# Building a nanobody against YtxJ, one step at a time

Target, the bacillithiol system redox-active protein YtxJ from bacteria: MLREIRTEAELEETLDQDLAVIYKHSPICGSSSWARREVLEFVERHPDVPVVQIDVVSERDLSQEVARRLDVRHQSPQAIVIRAGTVLWSDSHSGVSRAALERAVDPDRGRG

Starting binder, a nanobody: EVQLVESGGGLVQAGGSLRLSCVASGIIEEDDEMAWYRQPPGNERDWVATIQDGNTHYADSVKGRFTVSRDNAKNTLYLQMNSLEPEDTATYYCWDWYNNIWGQGTLVTVSS

Backbone model:
């Protein structure tokens, strides 16, 4: 389930979840289009994982708050996997892929 | 306090080249996200290219023809435009994500 968030209250709700993904997206930047497709494929395959999208153009202040709060330098496109408020993984640009997200949310699927 | 000033626009024949410059008049962080956008006549402002920390991304319509680069010592963002087409006609804007600052734009006209 991919939901756009715009407020600090919505960010707090996301950070309070056991597992969540924050996806920073620029609706104007075409390289984000590829990354967004990868994220949507992840959402379709993992509908029980909360995924929120932040528009880095219209919600610049919220994007800066995420970077400060999580100590993850801002990039766009960027995905951040969080468990119980702790960052498990982040990557940006071409690193934002369905496969990387799957590894980040379940790194020990019995394959090492 | 921080201002962005674009230059290098003008009239050019199809197939020609132009190099745009965007000079910042204040402190811009080396890892700040900077971008070029363009607004074709009668249309919305479209993303062209982004550079952050040496990572570059391009709109599909300009890939292979345009190159974005940044000279931190000169506080300048560049857009090298080759193989120009009439569809590239637009006012080109420089943008700095961190400060949310736009330049005033430089007009590029590509004649057939």
């Amino acid at each position: 389930m991919l939901r756009e968030i715009r407020t600090e209250a919505e960010l707090e709700e996301t950070l309070d979840q056991d597992l969540a993904v924050i996806y920073k997206h620029s609706p104007i930047c075409g390289s984000s289009s590829w990354a967004r497709r990868e994220v949507l494929e992840f959402v379709e395959r993992h509908p029980d994982v909360p995924v929120v999208q932040i528009d880095v153009v219209s919600e610049r202040d919220l994007s800066q708050e995420v970077a400060r709060r999580l100590d993850v330098r801002h990039q766009s496109p960027q995905a951040i996997v969080i468990r119980a408020g702790t960052v498990l993984w982040s990557d940006s640009h071409s690193g934002v892929s369905r496969a990387a997200l799957e590894r980040a949310v379940d790194p020990d699927r019995g394959r090492g | 306090e921080v201002q962005l000033v674009e230059s290098g626009g003008g009239l050019v024949q199809a197939g020609g080249s132009l190099r745009l410059s965007c000079v910042a008049s204040g402190i811009i962080e080396e890892d700040d996200e900077m971008a070029w956008y363009r607004q074709p006549p009668g249309n919305e402002r479209d993303w062209v290219a982004t550079i952050q920390d040496g990572n570059t991304h391009y709109a599909d319509s300009v890939k292979g023809r345009f190159t974005v680069s940044r000279d931190n010592a000169k506080n300048t963002l560049y857009l090298q435009m080759n193989s120009l087409e009439p569809e590239d006609t637009a006012t080109y804007y420089c943008w700095d994500w961190y400060n949310n600052i736009w330049g005033q734009g430089t007009l590029v006209t590509v004649s057939s």

We counted residues sequentially along each chain, so the nanobody numbers do not follow an antibody scheme. Everything that follows, structures and binding changes alike, came out of a computational model; none of it was observed in an experiment.

The starting nanobody sat over a patch built from several pieces of the target. One was the loop containing Ile28, Cys29 and Ser31. Another was the stretch around Val56, leading into a helical part with Arg60, Ser63 and Gln64. The loop with Arg73, His74 and Gln75 came next, and His93 completed the patch. It was a mixed surface, greasy at Ile28, positively charged at the two arginines, and polar elsewhere.

The binder met it with all three of its variable loops. In the first, Asp31 formed a salt bridge with target Arg73, and Glu33 hydrogen-bonded to target His74. In the second, Gln52, Asp53, Asn55 and His57 spread over Arg73, His74, Gln75, His93 and Ser31. In the third, Trp97, Tyr98 and Asn100 covered the helical side. Framework residues Tyr37 and Trp47 rested against Ile28. This design was our first running best.

## Step 1: glutamate in place of Gln52

We began in the second loop, with a single mutation: glutamate in place of Gln52. The glutamine had hydrogen-bonded to the backbone of target His74 and lain against target Gln75.

The variant scored below the running best, which stayed as it was. The model could not place the new complex reliably, so we had no new contacts to read. The two side chains are close in size and differ mainly in charge, so the added negative charge may have been unwelcome in this setting.

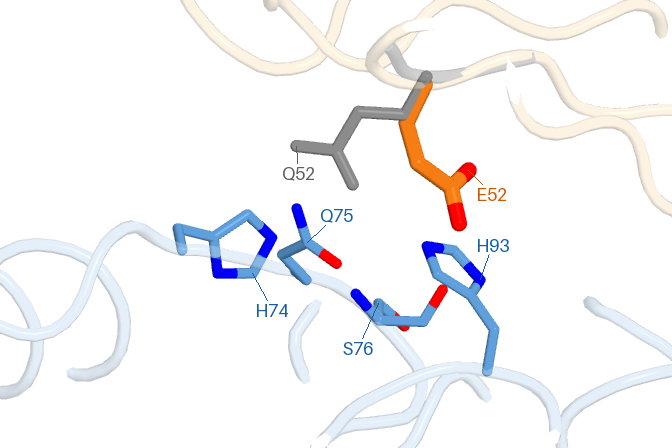
Glutamate (orange) in place of Gln52 (gray), laid onto the earlier design's pose, with target residues His74, Gln75, Ser76 and His93 in blue. Throughout, dashed lines are the polar contacts of just the one model drawn; only those that persist from model to model count as bonds in the text.

## Step 2: glutamate in place of Gln52, tryptophan in place of Tyr98

The next step paired the same glutamate mutation with tryptophan in place of Tyr98, in the third loop. Gln52 had its contacts with target His74 and Gln75, as before. Tyr98 had used its backbone, not its side chain, to hydrogen-bond to target Arg60 and Gln64.

The pair was predicted to weaken binding, and the running best was kept. Again the predicted complex was too uncertain to show what either residue did. The glutamate had already scored poorly alone, so this step could not tell us whether the tryptophan helped or hurt.

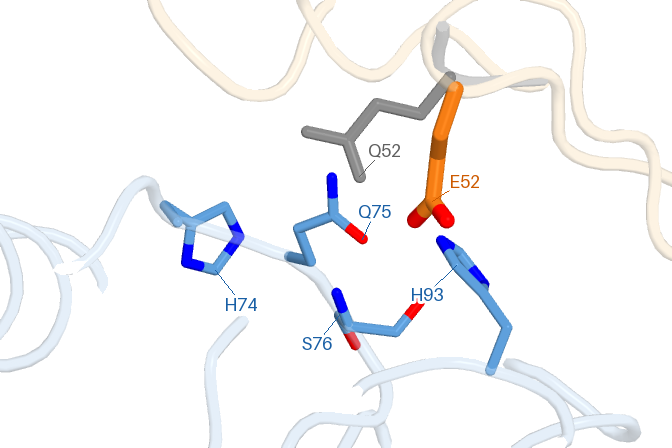
Glutamate in place of Gln52 in the double variant, laid onto the earlier design's pose, with target residues His74, Gln75, Ser76 and His93.

## Step 3: four mutations across all three loops

Here arginine stood in place of Glu33, tyrosine in place of Asn55, leucine in place of Tyr98 and tyrosine in place of Asn100. Glu33 had hydrogen-bonded to target His74, Asn55 had rested on target His93, Tyr98 had made its backbone bonds to Arg60 and Gln64, and Asn100 had lain against Arg60.

This combination was expected to reduce affinity, so we did not carry it forward. No trustworthy arrangement emerged for any of the four new side chains. Replacing an acid with a base, opposite a surface that already holds Arg60 and Arg73, may have contributed, but four mutations at once leave the blame unassigned.

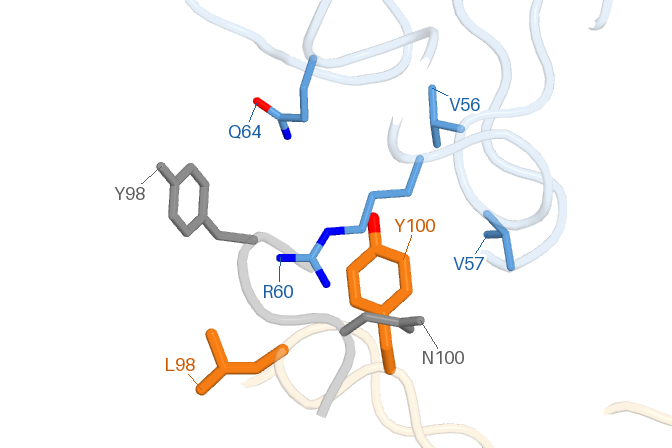
Tyrosine in place of Asn100 and leucine in place of Tyr98, with target residues Val56, Val57, Arg60 and Gln64.

## Step 4: another set of four

From the same starting design, we took methionine in place of Glu33, leucine in place of Asn55, asparagine in place of His57 and tyrosine in place of Trp97. Glu33 and Asn55 had the contacts just described. His57 had touched target Ser31 and hydrogen-bonded to target His93. Trp97 had hydrogen-bonded to the backbone of target Val56 and covered Arg60, Ser63, Gln64 and His74.

The set was predicted to strengthen binding and became the new running best. Met33 now lay on target Ile28 and Cys29, and Leu55 stayed on His93. Asn57 moved to the Ile28–Gly30 stretch, with a hydrogen bond to the backbone of Ile28. Tyr97 kept the bond to the Val56 backbone and added one to Ser63. Elsewhere, binder Thr50 gained a bond to the Ile28 backbone and Glu29 a salt bridge with Arg73, while Gln52 and Asp53 lost their listed contacts. An uncharged methionine probably suits greasy Ile28 better than a glutamate does, though the gain belongs to the set as a whole.

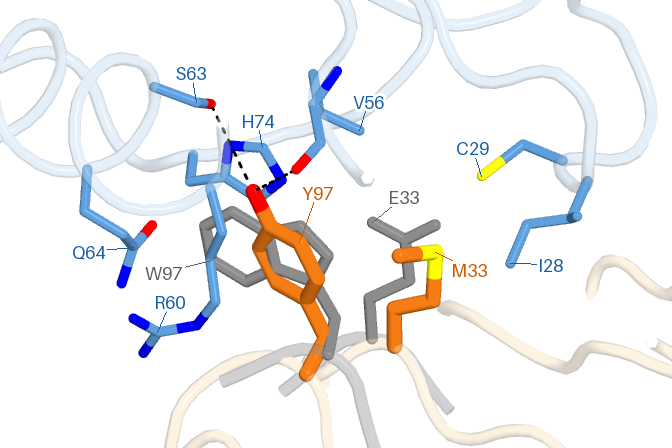
Tyrosine in place of Trp97 and methionine in place of Glu33, with target residues Ile28, Cys29, Val56, Arg60, Ser63, Gln64 and His74.

## Step 5: tryptophan in place of Tyr98

On this new background we returned to position 98, with tryptophan in place of Tyr98 as the only mutation. The tyrosine was holding target Arg60 through a backbone hydrogen bond.

The variant scored above the running best and replaced it. Trp98 made backbone bonds to both Arg60 and Gln64, and its side chain now covered target Gln64, Ala67 and His74. Neighboring Tyr97 lost its own backbone bond to Arg60. The likely reason is size: the larger aromatic side chain offered more surface to the target.

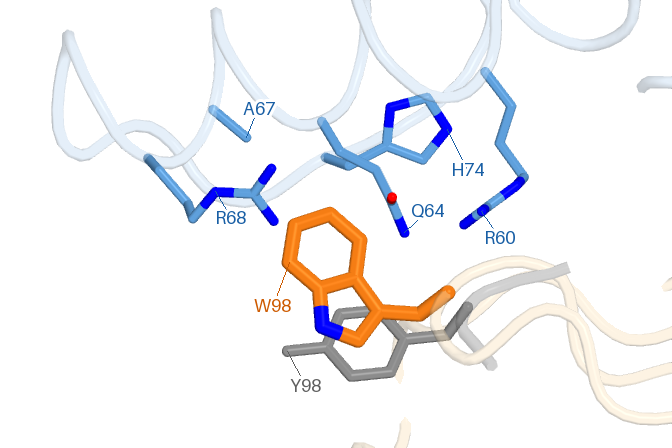
Tryptophan in place of Tyr98, with target residues Arg60, Gln64, Ala67, Arg68 and His74.

## Step 6: proline in place of Thr50

Thr50, in the second loop, hydrogen-bonded to the backbone of target Ile28 and rested against the same residue. The mutation put proline in its place.

It was expected to reduce affinity by a large margin, and the running best stood. The model lost its grip on the complex. Proline's side chain cannot hydrogen-bond, so losing threonine's bond to Ile28 is a plausible cause.

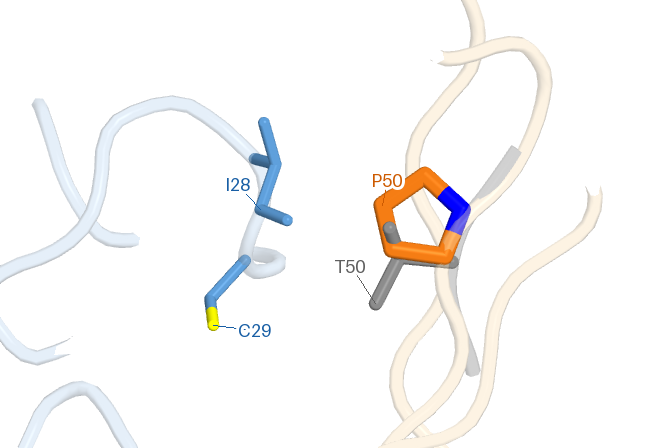
Proline in place of Thr50, laid onto the earlier design's pose, with target residues Ile28 and Cys29.

## Step 7: tyrosine in place of Trp98, aspartate in place of Asn100

This step restored tyrosine at position 98 and added aspartate in place of Asn100. Trp98 was covering target Gln64, Ala67 and His74 and making its two backbone bonds; Asn100 lay against target Arg60.

The pair scored far below the running best, which we kept. No dependable interface was predicted. Tyrosine's smaller ring system may have given up useful surface. An acid near Arg60 might have looked attractive, but any benefit did not rescue the pair.

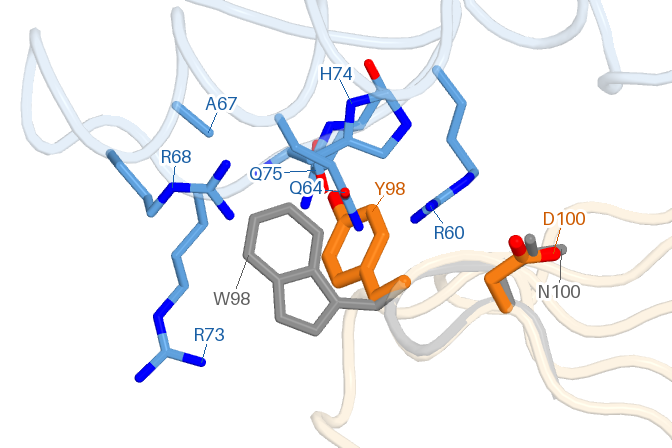
Tyrosine in place of Trp98 and aspartate in place of Asn100, laid onto the earlier design's pose, with target residues Arg60, Gln64, Ala67, Arg68, Arg73, His74 and Gln75.

## Step 8: alanine in place of Asn99

Between those two positions sits Asn99, which came only marginally close to target Arg60. Alanine took its place.

Binding was predicted to weaken greatly, so the mutation was dropped. The variant's placement was left unresolved. So slight a contact does not explain so large a fall, and we left the cause open.

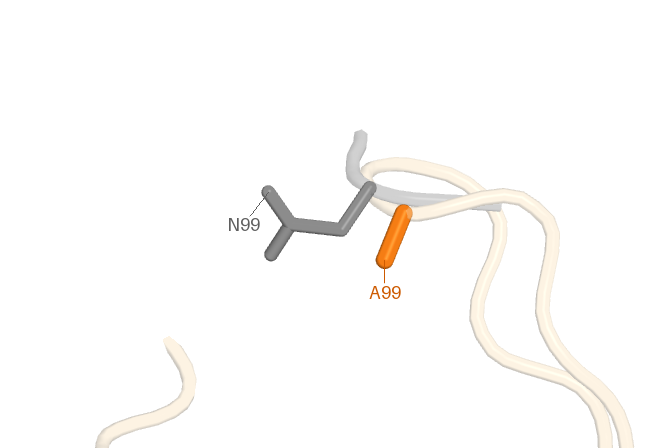
Alanine in place of Asn99, with no target residue close enough to be drawn.

## Step 9: four mutations, from Asp31 to Asn100

Threonine went in place of Asp31, valine in place of Thr50, phenylalanine in place of Trp98 and aspartate in place of Asn100. In the running best, Asp31 formed a salt bridge with target Arg73, Thr50 held the Ile28 backbone, Trp98 covered Gln64, Ala67 and His74, and Asn100 rested on Arg60.

The set was expected to reduce affinity severely, and nothing was carried forward. The prediction gave no believable set of contacts. Threonine carries no charge to pair with Arg73 and valine cannot hydrogen-bond through its side chain, so lost polar contacts may have mattered, but the step does not separate the four.

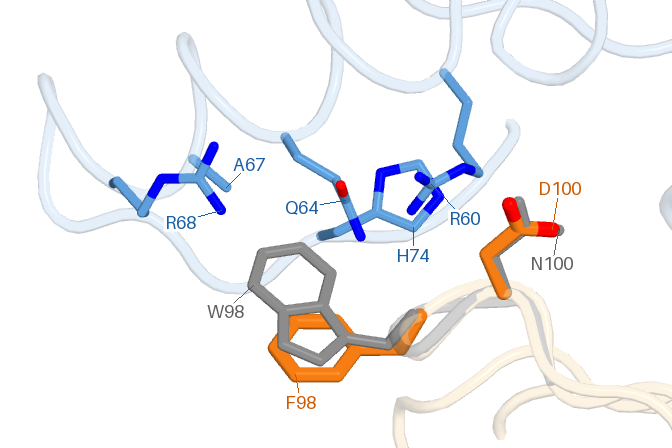
Phenylalanine in place of Trp98 and aspartate in place of Asn100, laid onto the earlier design's pose, with target residues Arg60, Gln64, Ala67, Arg68 and His74.

## Step 10: phenylalanine in place of Tyr97

Tyr97 hydrogen-bonded to target Ser63 and to the backbone of Val56, and lay against Val56, Arg60 and His74. Phenylalanine in its place removed a single hydroxyl group.

The variant scored far below the running best, which remained in force. Its pose could not be trusted. Since the ring was retained, the lost hydroxyl, and the hydrogen bonding that went with it, is the likeliest reason.

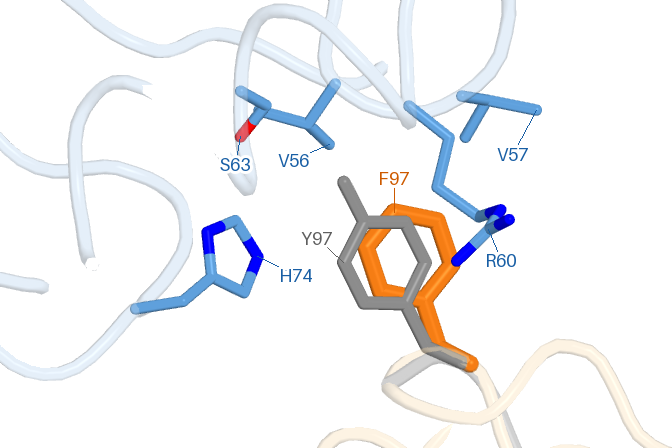
Phenylalanine in place of Tyr97, laid onto the earlier design's pose, with target residues Val56, Val57, Arg60, Ser63 and His74.

## Step 11: lysine in place of Tyr97

The same position was changed again, now with lysine in place of Tyr97. The contacts at stake were those with target Val56, Arg60, Ser63 and His74.

This too was predicted to weaken binding by a wide margin, and we kept Tyr97. The model offered no firm view of where the lysine went. Lysine can hydrogen-bond, but it has no aromatic ring and brings a positive charge close to Arg60, which probably repels it.

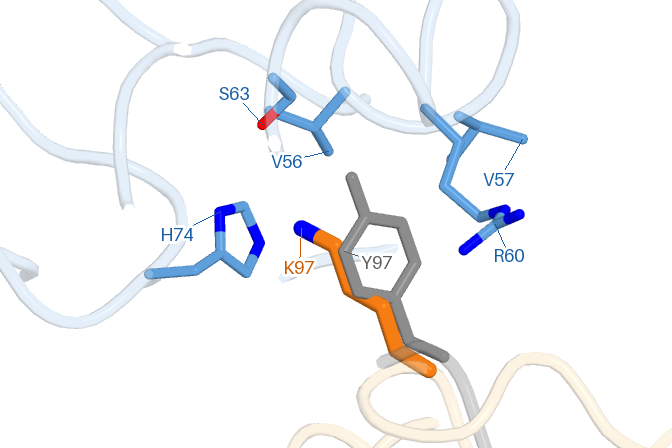
Lysine in place of Tyr97, laid onto the earlier design's pose, with target residues Val56, Val57, Arg60, Ser63 and His74.

## Step 12: isoleucine in place of Leu55

Leu55 rested on target His93. Isoleucine in its place has the same atoms in a differently branched arrangement.

Affinity was expected to fall sharply, and the leucine stayed. The predicted complex was again unreliable. The shape of the side chain may matter here, but one contact with His93 hardly accounts for so large a loss.

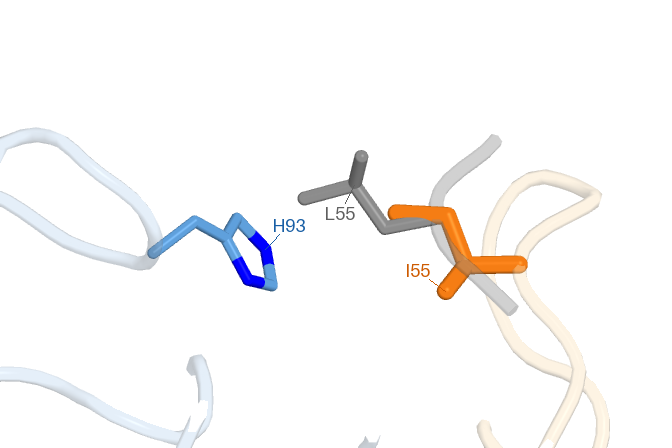
Isoleucine in place of Leu55, with target residue His93.

## Step 13: glutamine in place of Asn57

Asn57 nestled against target Ile28, Cys29 and Gly30. The mutation, glutamine in place of Asn57, kept the same chemical group on a slightly longer side chain.

It scored far below the running best and was set aside. No stable picture of the interface came back. Because the chemistry is nearly unchanged, the extra length is the likely problem.

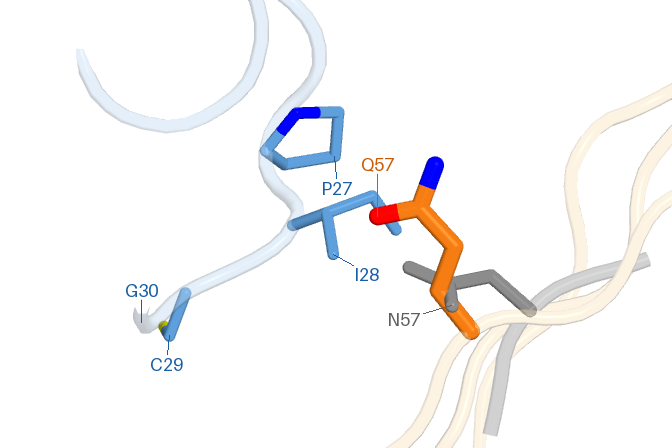
Glutamine in place of Asn57, with target residues Pro27, Ile28, Cys29 and Gly30.

## Step 14: glutamate in place of Leu55, phenylalanine in place of Tyr97

This step joined glutamate in place of Leu55, the residue resting on target His93, to phenylalanine in place of Tyr97, the residue bonded to target Ser63 and the Val56 backbone.

The pair was predicted to weaken binding heavily, and the running best did not change. Neither new residue could be placed with any assurance. Phenylalanine at 97 had already fared badly alone, and the missing hydroxyl may be enough to explain the result; the glutamate's share is unknown.

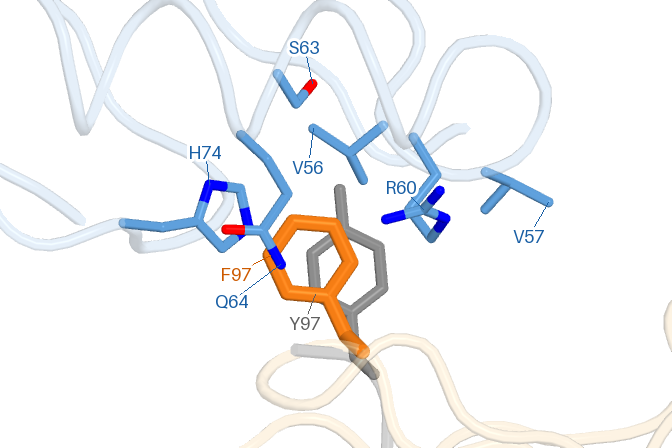
Phenylalanine in place of Tyr97, with target residues Val56, Val57, Arg60, Ser63, Gln64 and His74.

## Step 15: lysine in place of Thr50 and of Asn57

Two lysines came in together, in place of Thr50 and Asn57. Both old residues served the same target loop: Thr50 at Ile28, and Asn57 along Ile28, Cys29 and Gly30.

The double mutation was expected to reduce affinity drastically, so neither lysine was kept. The model found no convincing fit. Two long, charged side chains are probably a poor match for a place that held two small, neutral ones.

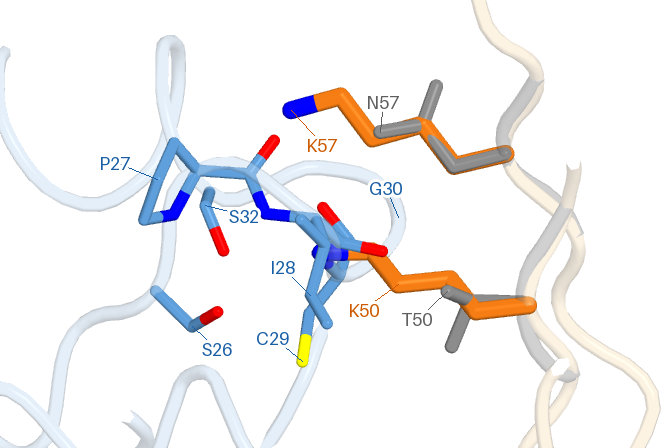
Lysines in place of Asn57 and Thr50, laid onto the earlier design's pose, with target residues Ser26, Pro27, Ile28, Cys29, Gly30 and Ser32.

## Step 16: threonine in place of Asp32, glutamate in place of Gln52

Glutamate in place of Gln52 returned, this time with threonine in place of Asp32. Asp32 had no lasting contact with the target. In the running best, Gln52 lay on target Gln75 and hydrogen-bonded to the backbone of Ser76.

The pair scored above the running best and took over from it. Glu52 kept both of the glutamine's contacts, and Thr32 came only fleetingly near target Arg73. Binder Glu30 gained a backbone bond to Arg73 and Asn57 a bond to the Cys29 backbone, while Asp31 lost its salt bridge with Arg73. These modest shifts do not clearly explain the gain, nor which mutation earned it. The same glutamate had failed on the starting design, so its effect seems to depend on its surroundings.

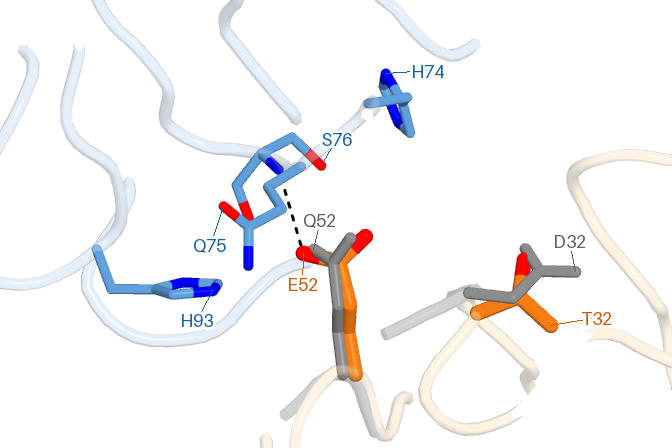
Glutamate in place of Gln52 and threonine in place of Asp32, with target residues His74, Gln75, Ser76 and His93.

## Step 17: histidine in place of Glu52, glutamine in place of Asn100

Histidine now stood in place of Glu52, which touched target Gln75 and the Ser76 backbone, and glutamine in place of Asn100, which lay against target Arg60.

Binding was predicted to weaken greatly, and the running best was retained. This time the binder settled somewhere else on the target: His52 bonded to the backbone of Met1, and Gln100 came just within reach of Pro47. The original contacts of both residues were gone. Losing glutamate's negative charge may have loosened the old arrangement, though the two mutations cannot be told apart.

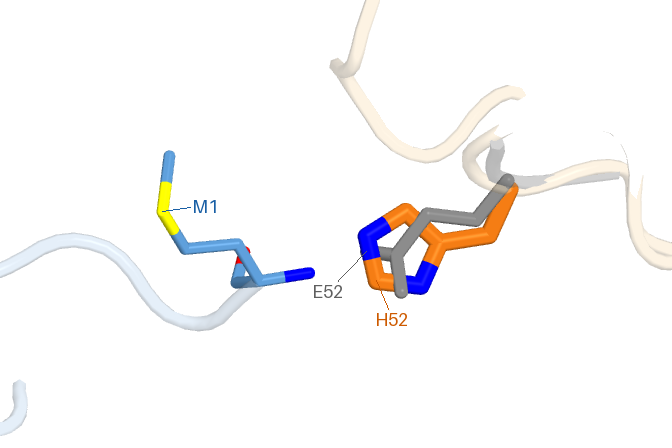
Histidine in place of Glu52, with the old binder laid onto the new pose and target residue Met1.

## Step 18: phenylalanine in place of Leu55, leucine in place of Thr56

The mutations here were neighbors: phenylalanine in place of Leu55, which rested on target His93, and leucine in place of Thr56, which only skirted target Gly30.

Together they were predicted to strengthen binding, and the variant became the running best. Phe55 stayed on His93, and Leu56 remained at the edge of Gly30. Met33 gave up its contact with Ile28. A larger aromatic side chain may suit His93 better, but the contact lists barely changed and the two mutations were not separated.

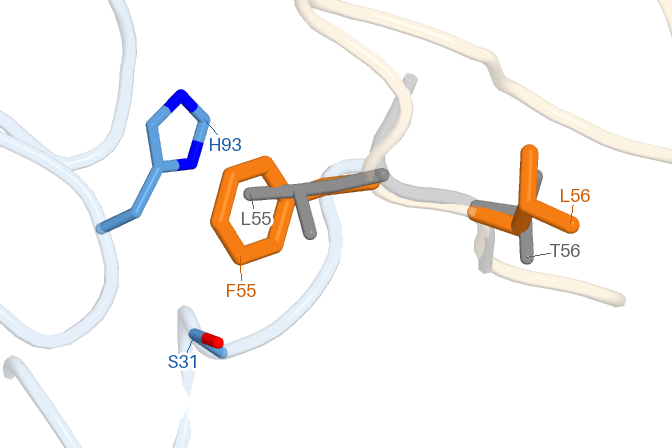
Phenylalanine in place of Leu55 and leucine in place of Thr56, with target residues Ser31 and His93.

## Where the design ended

The variant from step 18 was the overall best, and it scored far above the starting design. Its predicted interface carried only moderate confidence.

Final binder: EVQLVESGGGLVQAGGSLRLSCVASGIIEEDTMMAWYRQPPGNERDWVATIEDGFLNYADSVKGRFTVSRDNAKNTLYLQMNSLEPEDTATYYCWDYWNNIWGQGTLVTVSS

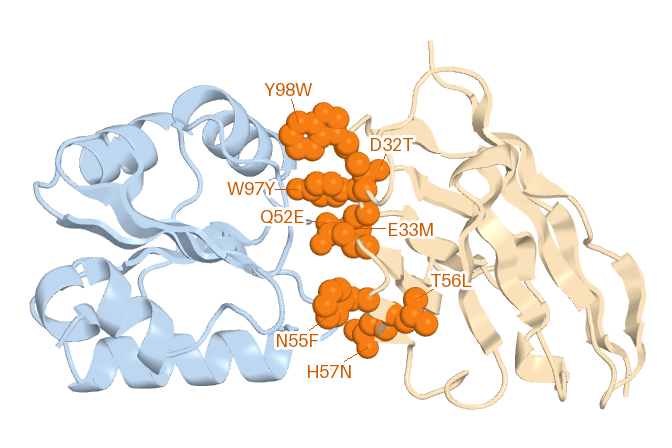
The whole final complex, with the target in pale blue, the binder in pale orange, and the side chains that differ from the start as orange spheres.

## What this target wants from a binder

The predictions favored a tyrosine at binder position 97, where an aromatic ring meets target Val56, Arg60 and His74 and a hydroxyl serves Ser63 and the Val56 backbone. Phenylalanine and lysine each failed there alone, so ring and hydroxyl both seem to be needed. Next door, position 98 favored tryptophan, whose gain over tyrosine was isolated on the improved background.

Facing the Ile28–Gly30 loop, the predictions favored small, neutral, polar side chains: threonine at 50 and asparagine at 57. Proline at 50 and glutamine at 57 each failed alone, and lysine at both failed as a pair. Methionine at 33 fits the same greasy corner, though it arrived in a group.

Near His93, position 55 did well with leucine and then phenylalanine, while isoleucine failed alone. Tyrosine and glutamate there appeared only in failed combinations, so they remain unsettled. Glutamate at 52 ended up touching Gln75, the Ser76 backbone and His93, but it was favored only late and in company. Asp53 formed a salt bridge with Arg73 in the final design, which suits an acid facing a base.

Asn99 and Asn100 are best left alone on this evidence. Alanine at 99 was costly for reasons the contacts do not show, and every replacement at 100 came in a losing combination. Above all, the predictions advise against adding positive charge near Arg60, lengthening the side chains that face the Ile28 loop, or assuming that a mutation which fails on one background will fail on the next.